# Substitutions in a minibinder against UPF0235 protein GX581_07540

The target is UPF0235 protein GX581_07540 from Syntrophomonadaceae.

Target sequence: MTGHGLNLNEAAGGIRLEVKVQPRSAKNMVNGVQEGRLKLKITSPPVEGEANKMLVDYLSRLLALPKKNISIIKGDTSSHKLLEISGITREDLLSKLGLQ

Starting binder: MSKPEKTYLVFLKMIDKVLKDVDPEDREDLKEELKQIAYEWVEESDAQGDDVDMTEGSELYKYWTKWMKKYVKKELKKRKKKRLNQ

This is the structural model for those sequences.
């Protein structure tokens, strides 16, 4: 079943996906998919750089990957980010995100 | 009292605890800085409709206590460095 709606692109350095980050949340969580982008709620203080730090930490734990395998390629200062994730298959990524 | 107001009051107690042993010359403006950070977070999390658990011992309380301690330590280090350079 391919109804998850998340756009994934394979590149030489890993799987690329767009995320929409909602910072300053009470919990870290996957909050669905919208317009091909993964929506994430991230617990962070309203201080520069804290949302990115927690985003990488959360995904590292959720996907069981080292933090170095998760890179923000574009959107360091934007709620819309392009990530590159290495060391995981497409199928395992979707499963761990709860998207099957 | 509303849920966000209750949460903010917990932050005020936390801030006082974190700043307890900070020298008076730094304490008041660090307190105001931390209050502004807490206020912004409470307003945004409330606007999101989050179910905030800021009881002592909760994961969120532990996270914030740890974060504030680190923030204060970093700020005090910067201030000490500036004073030594004068």
């Amino acid at each position: 079943m391919t109804g998850h709606g998340l756009n994934l692109n394979e590149a030489a350095g890993g799987i690329r996906l767009e995320v929409k980050v909602q910072p300053r949340s009470a919990k870290n969580m996957v909050n669905g998919v919208q317009e091909g982008r993964l929506k994430l709620k991230i617990t962070s203080p309203p201080v520069e750089g804290e949302a990115n730090k927690m985003l990488v930490d959360y995904l590292s734990r959720l996907l069981a990957l080292p933090k170095k395998n998760i890179s923000i390629i574009k959107g360091d200062t934007s709620s819309h980010k392009l990530l590159e994730i290495s060391g995981i298959t497409r199928e395992d990524l979707l499963s761990k995100l709860g998207l099957q | 009292m509303s849920k966000p107001e209750k949460t903010y009051l917990v932050f005020l107690k936390m801030i006082d605890k974190v700043l307890k042993d900070v020298d008076p010359e730094d304490r008041e403006d660090l307190k105001e800085e931390l209050k502004q950070i807490a206020y912004e977070w409470v307003e945004e999390s409330d606007a999101q409709g989050d179910d905030v658990d800021m009881t002592e011992g909760s994961e969120l309380y532990k996270y914030w206590t740890k974060w504030m301690k680190k923030y204060v330590k970093k700020e005090l280090k910067k201030r000490k460095k500036k004073r030594l350079n004068q």

All structures here are modeled, and the binding effects estimated from them have not been tested experimentally.

## Glu44Ser

With serine in place of Glu44 in helix 2, the design is predicted to be a weaker binder than the starting sequence, which remains the baseline. The glutamate rests against the target's Arg24. Shortening it may remove useful packing, but the variant has no reliable bound model to confirm that.

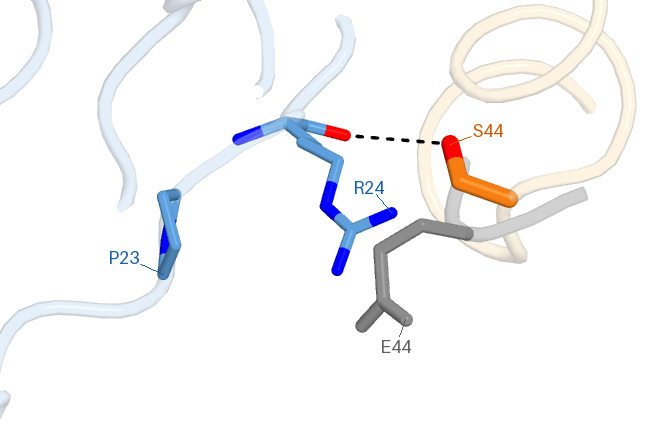
Serine in place of binder Glu44 near target Pro23 and Arg24, with the old side chain gray, the new one orange and target residues blue. In every panel, a dashed line is a polar contact in that particular model; the text counts only contacts that most of the models share.

## Thr65Lys and Leu76Val

Swapped into the baseline's helix 3, lysine in place of Thr65 and valine in place of Leu76 boost predicted binding. Neither position makes lasting contact with the target before or after, so the contacts don't explain the gain. Both substitutions carry forward.

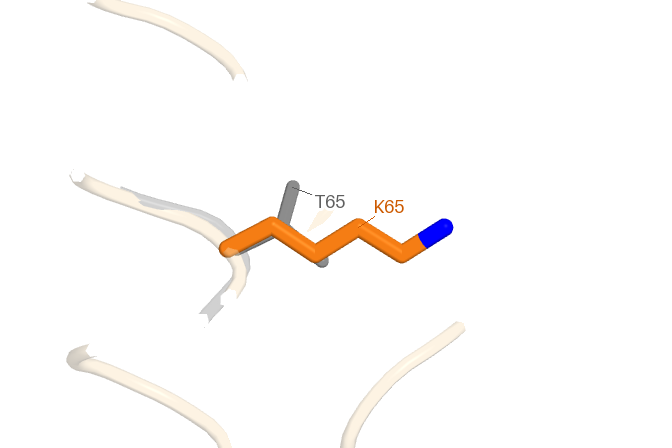
Lysine in place of binder Thr65, with no target residue close enough to draw.

## Tyr63Phe

Phenylalanine in place of the binder's Tyr63 is computed to be favorable, and it joins the baseline. Either ring reaches from helix 3 to the target's Thr43, Pro45 and Met54. Only the hydroxyl is removed, which suggests that this largely nonpolar patch prefers a ring with no polar group to bury.

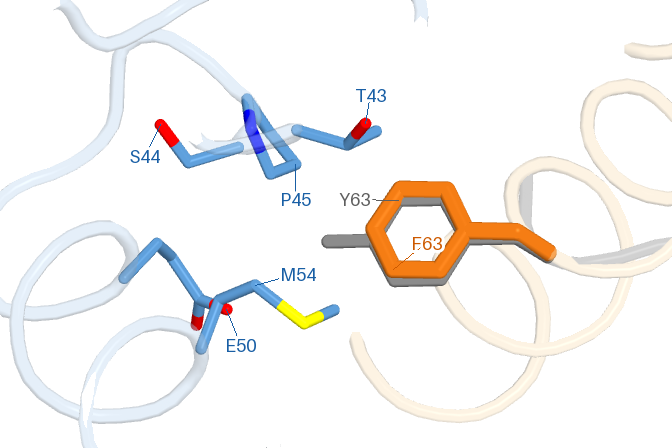
Phenylalanine in place of binder Tyr63, among target Thr43, Ser44, Pro45, Glu50 and Met54.

## Leu84Ala

The design with alanine in place of Leu84 is predicted to bind about as well as the baseline. At the far end of helix 3, neither side chain engages the target, so there is probably little to lose by trimming it. Leucine stays.

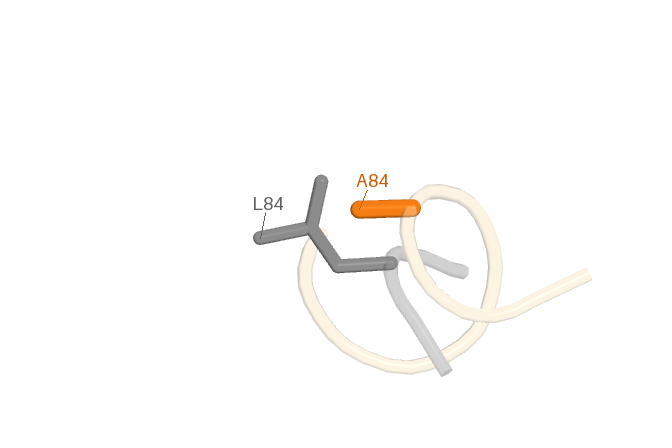
Alanine in place of binder Leu84, with no target residue nearby.

## Met14Ile, Val42Ile, Glu44Ser and Asp46Phe

This design puts isoleucine in place of Met14 in helix 1 and, in helix 2, isoleucine in place of Val42, serine in place of Glu44 and phenylalanine in place of Asp46. Together they boost modeled binding, and all are kept.

Only position 44 touches the target, with serine lying against Arg24 as glutamate did. Nearby, the binder's Ser45 backbone and Gln48 gain hydrogen bonds to that arginine's backbone, while binder Trp41 switches its hydrogen bond from the backbone of target Ser44 to that of Thr43. The serine substitution was unfavorable alone on the starting sequence, so its effect may depend on context, or the other changes may outweigh it. None can be credited individually.

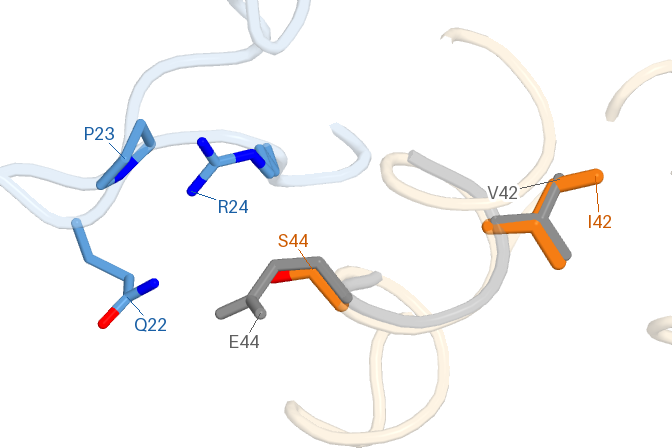
Serine in place of binder Glu44 and isoleucine in place of Val42, with target Gln22, Pro23 and Arg24.

## Glu40Lys and Asp50Tyr

For lysine in place of the binder's Glu40 plus tyrosine in place of Asp50, the prediction is strongly unfavorable, and the baseline stands. Glu40, in helix 2, leans on target Pro46. Asp50, in the following loop, sits against target Ala26, hydrogen bonds to its backbone and forms a salt bridge with target Lys41. A bulky, neutral tyrosine cannot supply that charge pairing, a plausible cause, although the variant cannot be placed with confidence.

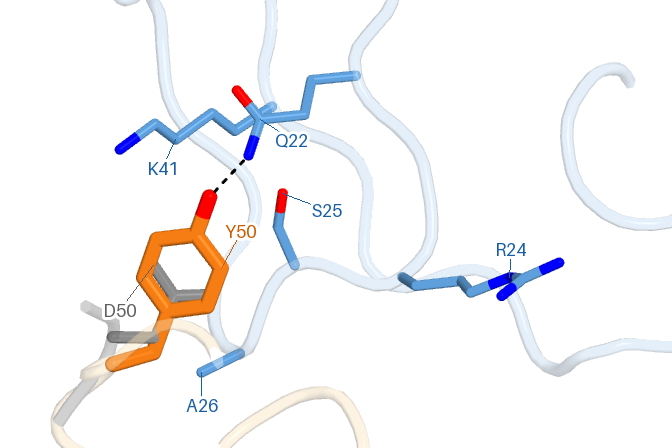
Tyrosine in place of binder Asp50, near target Gln22, Arg24, Ser25, Ala26 and Lys41.

## Val52Ile and Trp64Val

Set against the baseline, the design with isoleucine in place of Val52 and valine in place of Trp64 is predicted to be a much weaker binder, and it is dropped. Loop position 52 grazes target Ala26 either way. In helix 3, however, Trp64 covers target Pro45, and the smaller valine loses that contact, making it the likelier culprit. Binder Trp41 also shifts from the target's Ser25 and Ala26 toward Ser44 and Pro45, giving up its hydrogen bond to Thr43.

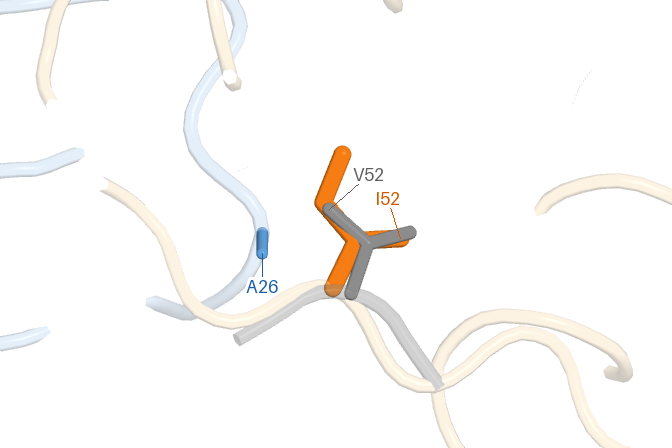
Isoleucine in place of binder Val52, beside target Ala26.

## Ile37Thr, Glu40Gln, Asp51Glu and Leu60Pro

Here the binder takes threonine in place of Ile37, glutamine in place of Glu40, glutamate in place of Asp51 and proline in place of Leu60. The combination severely impairs predicted binding and is not kept.

In the baseline, Ile37 and Glu40 of helix 2 meet target Pro46, with Ile37 also reaching target Val47. Leu60 of helix 3 contacts target Ala26, which the binder's loop residue Asp51 only brushes. No dependable complex emerges for the variant, but threonine could weaken the nonpolar packing and proline could disrupt helix 3.

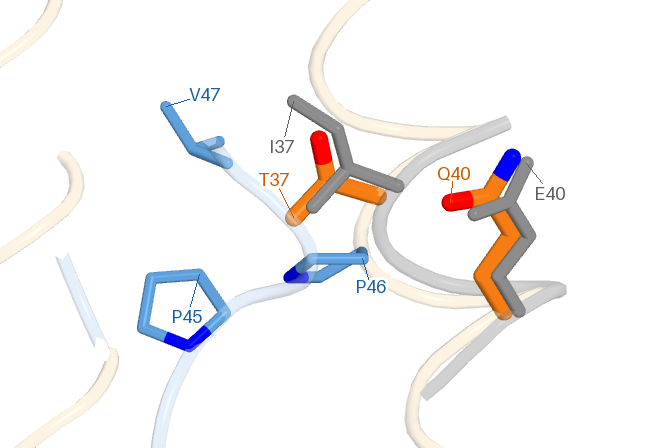
Threonine in place of binder Ile37 and glutamine in place of Glu40, with target Pro45, Pro46 and Val47.

## Trp64Arg

Arginine in place of the binder's Trp64 is computed to be highly unfavorable, so tryptophan stays. Its broad aromatic face suits the ring of target Pro45, and a flexible, charged side chain is probably a poor substitute. Where the arginine would sit is uncertain, but the result agrees with the earlier loss involving valine here.

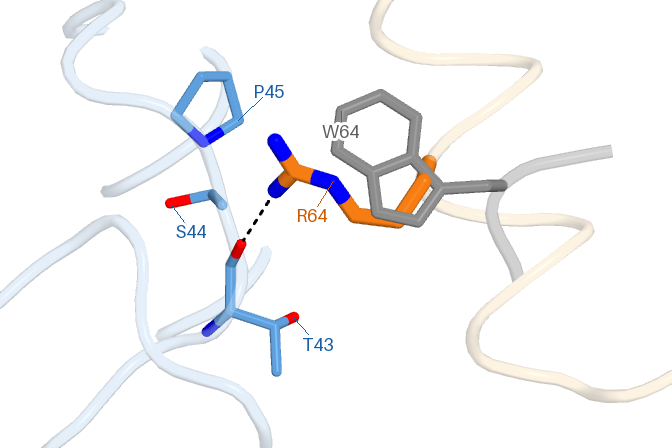
Arginine in place of binder Trp64, near target Thr43, Ser44 and Pro45.

## Trp41Leu

With leucine in place of Trp41 in helix 2, the design is expected to be a far weaker binder than the baseline and is discarded. The tryptophan bridges two target loops, touching Arg24, Ser25 and Ala26 on one and Pro46 on the other, where it also hydrogen bonds to the Thr43 backbone. Leucine has neither that span nor a side-chain donor, which may be why no convincing bound arrangement appears.

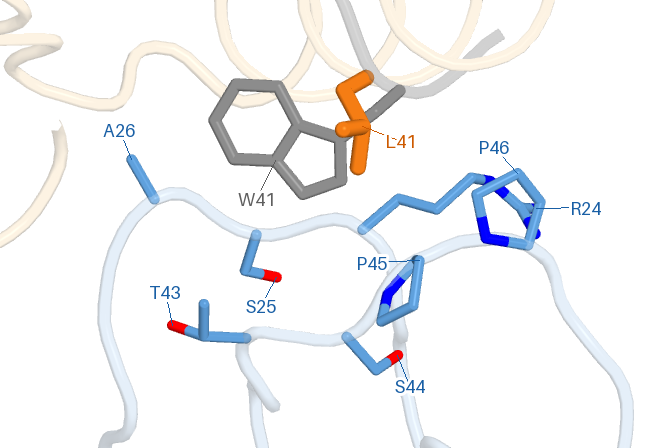
Leucine in place of binder Trp41, with target Arg24 to Ala26 and Thr43 to Pro46.

## Glu40Lys and Asp50Pro

Introduced into the baseline, lysine in place of Glu40 and proline in place of Asp50 sharply impair modeled binding. Neither is retained.

Lysine preserves the contact with target Pro46, whereas proline loses the aspartate's hold on target Ala26 and Lys41. Hydrogen bonds from the binder's Trp41, Ser45 and Gln48 to the target's Thr43, Arg24 and Lys41, respectively, also disappear. This points toward Asp50, but both designs that replace it also carry Lys40, so the charge reversal there may share the blame.

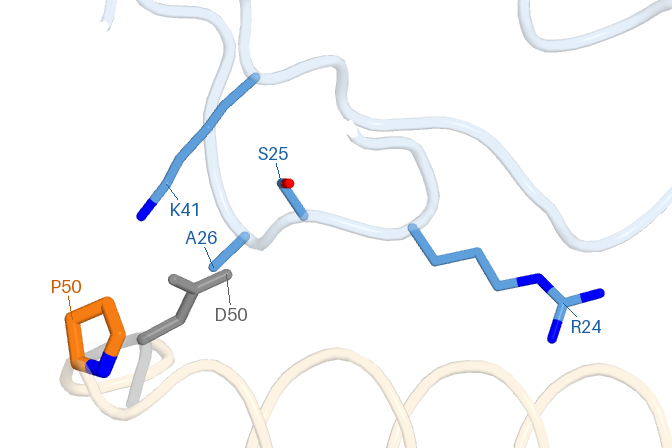
Proline in place of binder Asp50, near target Arg24, Ser25, Ala26 and Lys41.

## Glu43Met and Ser45Ala

In the binder's helix 2, methionine in place of Glu43 with alanine in place of Ser45 is predicted to be favorable, giving a new baseline. Position 43 remains off the interface, and position 45 keeps its backbone hydrogen bond to the backbone of target Arg24. The only new contact brings binder Lys70 near the similarly charged target Lys53, which hardly explains a gain. Alanine's preference for helices might steady the backbone, but neither substitution is tested alone.

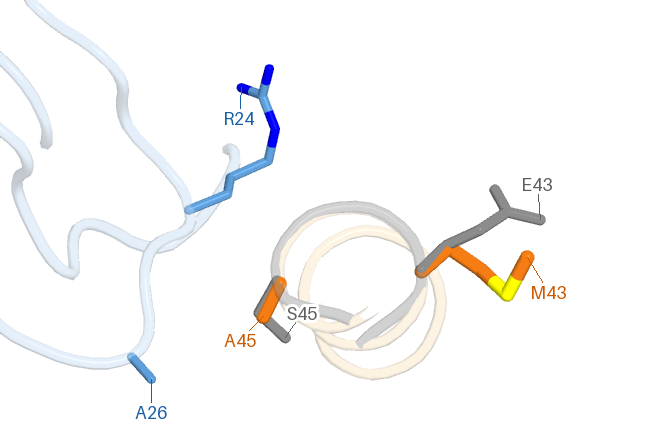
Alanine in place of binder Ser45 and methionine in place of Glu43, with target Arg24 and Ala26.

## Lys82Glu

The design with glutamate in place of Lys82 is modeled as roughly equivalent to the baseline and is not adopted. Neither residue, late in helix 3, has a persistent target contact, which probably makes the charge reversal easy to tolerate.

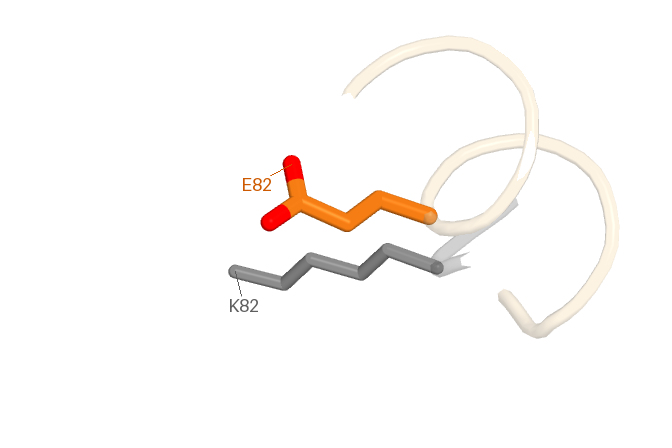
Glutamate in place of binder Lys82, with no target residue in range.

## Ser44Ile, Ala45Ser, Gln48Ala and Phe63Ile

The binder now receives isoleucine in place of Ser44, serine in place of Ala45, alanine in place of Gln48 and isoleucine in place of Phe63. These greatly impair predicted binding, and the baseline is unchanged.

Beforehand, the binder's Ser44 and Ala45 both hydrogen bond to target Arg24, and its Phe63 lies on target Pro45 and Met54. Gln48, at the end of helix 2, touches the target's Gln22 and hydrogen bonds to Ser25, Lys41 and the backbones of Pro23 and Arg24. Alanine cannot reproduce that network, but without a trustworthy model of the variant, its share of the loss is unclear.

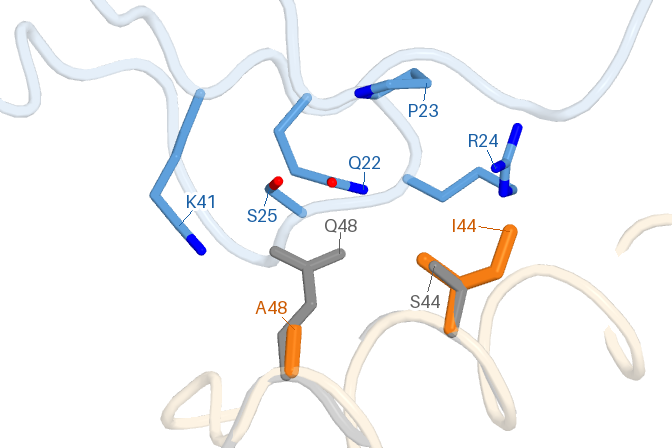
Alanine in place of binder Gln48 and isoleucine in place of Ser44, laid onto the earlier design's pose beside target Gln22 to Ser25 and Lys41.

## Val52Gly and Lys70Gln

Glycine in place of the binder's Val52 with glutamine in place of Lys70 is computed to be very unfavorable, and the pair is set aside. Glutamine removes the helix 3 positive charge near target Lys53, and glycine still skims target Ala26. Although binder Asp50 gains contacts with target Ser25 and Ala26, the binder's Trp41, Ala45 and Gln48 lose hydrogen bonds to target Thr43, Arg24 and Ser25, respectively. Glycine may loosen the loop enough to outweigh any relief of repulsion.

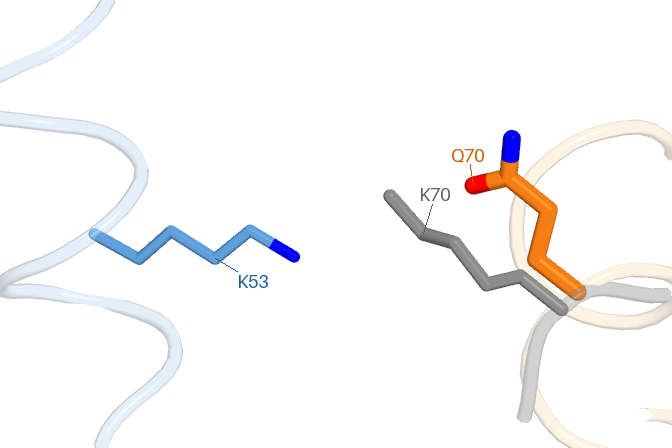
Glutamine in place of binder Lys70, near target Lys53.

## Glu59Ala

With alanine in place of Glu59 in helix 3, the design is predicted to be about as strong a binder as the baseline, so glutamate stays. Neither residue holds a target contact. Binder Lys70 no longer sits close to target Lys53, hinting that this pairing of like charges costs little.

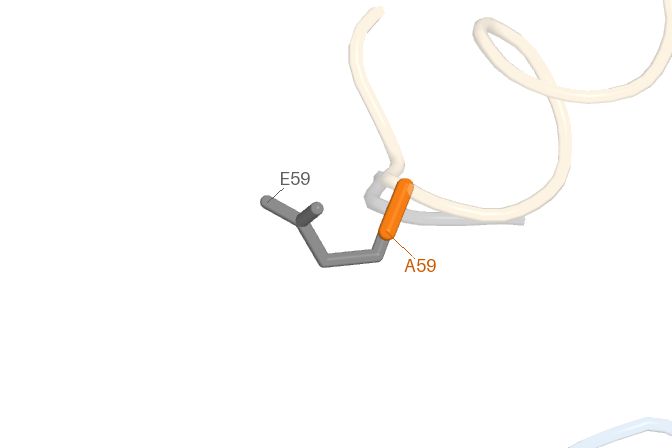
Alanine in place of binder Glu59, with no target residue near enough to show.

## Leu60Phe and Phe63Glu

Swapped into the baseline's helix 3, phenylalanine in place of Leu60 and glutamate in place of Phe63 badly impair computed binding and are rejected. The variant's placement is unresolved. A larger ring may crowd target Ala26 where leucine fits, while glutamate would bring a charge to the nonpolar surface of target Pro45 and Met54.

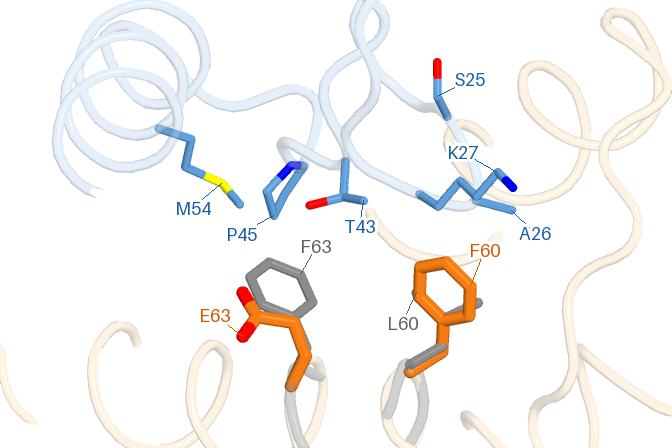
Glutamate in place of binder Phe63 and phenylalanine in place of Leu60, laid onto the earlier design's pose near target Ser25 to Lys27, Thr43, Pro45 and Met54.

## Ala45Gln and Phe63Tyr

For glutamine in place of the binder's Ala45 with tyrosine in place of Phe63, the prediction is strongly unfavorable, and neither carries forward. Where alanine makes a backbone hydrogen bond to target Arg24, glutamine bonds to the backbones of Arg24 and Ala26 and touches Ser25. However, binder Trp41 changes hydrogen bond partners, and binder Gln48 loses target Lys41. Tyrosine keeps target Met54 but trades Pro45 for Thr43.

The result fits the earlier preference for phenylalanine, though glutamine may also disturb its neighbors. New hydrogen bonds need not mean a better interface.

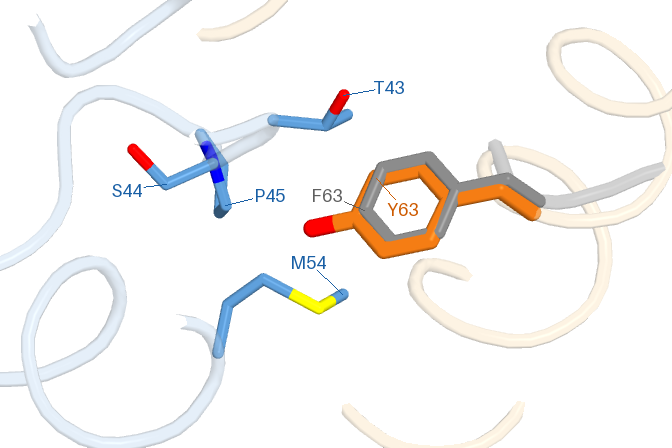
Tyrosine in place of binder Phe63, with target Thr43, Ser44, Pro45 and Met54.

## Trp67Val

The design with valine in place of Trp67 in helix 3 is predicted to be a much weaker binder than the baseline, so tryptophan remains. It spreads across the target's Pro45, Val47 and Glu50 and hydrogen bonds to Glu50, whereas valine reaches only Pro45. The binder's Glu40 and Trp41 also lose target Pro46, suggesting that the large ring helps seat this whole target loop.

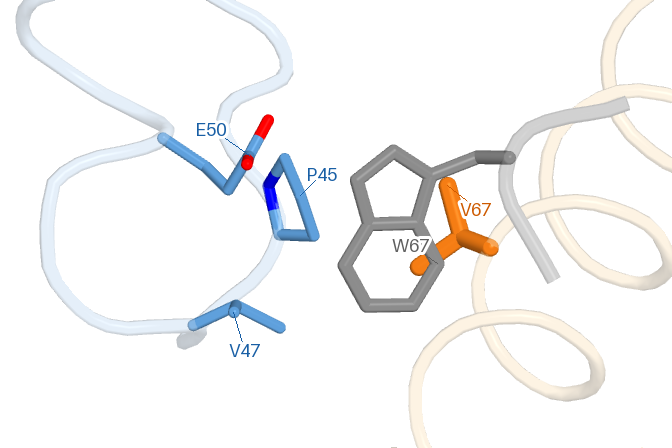
Valine in place of binder Trp67, near target Pro45, Val47 and Glu50.

## The resulting binder and what the target wants

The best design is the baseline established by Glu43Met and Ser45Ala, which also carries Met14Ile, Val42Ile, Glu44Ser, Asp46Phe, Tyr63Phe, Thr65Lys and Leu76Val. Its interface is modeled with confidence, and it is predicted to bind far better than the start.

Final binder: MSKPEKTYLVFLKIIDKVLKDVDPEDREDLKEELKQIAYEWIMSAFAQGDDVDMTEGSELYKFWKKWMKKYVKKEVKKRKKKRLNQ

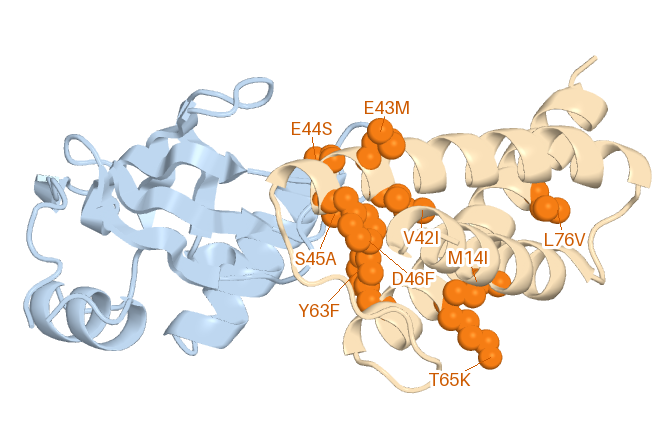
The whole final complex, with the target pale blue, the binder pale orange and side chains that differ from the start as orange spheres.

The predictions favor large aromatic side chains around the target loop from Thr43 to Val47. The binder's Trp41, Trp64 and Trp67 have the clearest support, since replacing each alone is very costly. Binder position 63 does best with phenylalanine against target Pro45 and Met54. The binder's Ile37, Glu40 and Leu60 add packing, though they are only changed in combinations.

Along the target's Gln22 to Ala26 and at Lys41, the models favor polar partners: glutamine at binder position 48 for hydrogen bonds and aspartate at 50 for the salt bridge, with small residues at 44 and 45 beside target Arg24. These preferences rest on combined substitutions, and serine at 44 is unfavorable alone in the starting binder.

The predictions argue against shrinking the tryptophans or putting charged or polar groups on the patch around target Pro45. More tentatively, they discourage proline at binder positions 50 and 60 and glycine at 52. The single substitutions at binder positions 59, 82 and 84 change little, but the gain from Lys65 with Val76 suggests that positions outside the interface can still matter.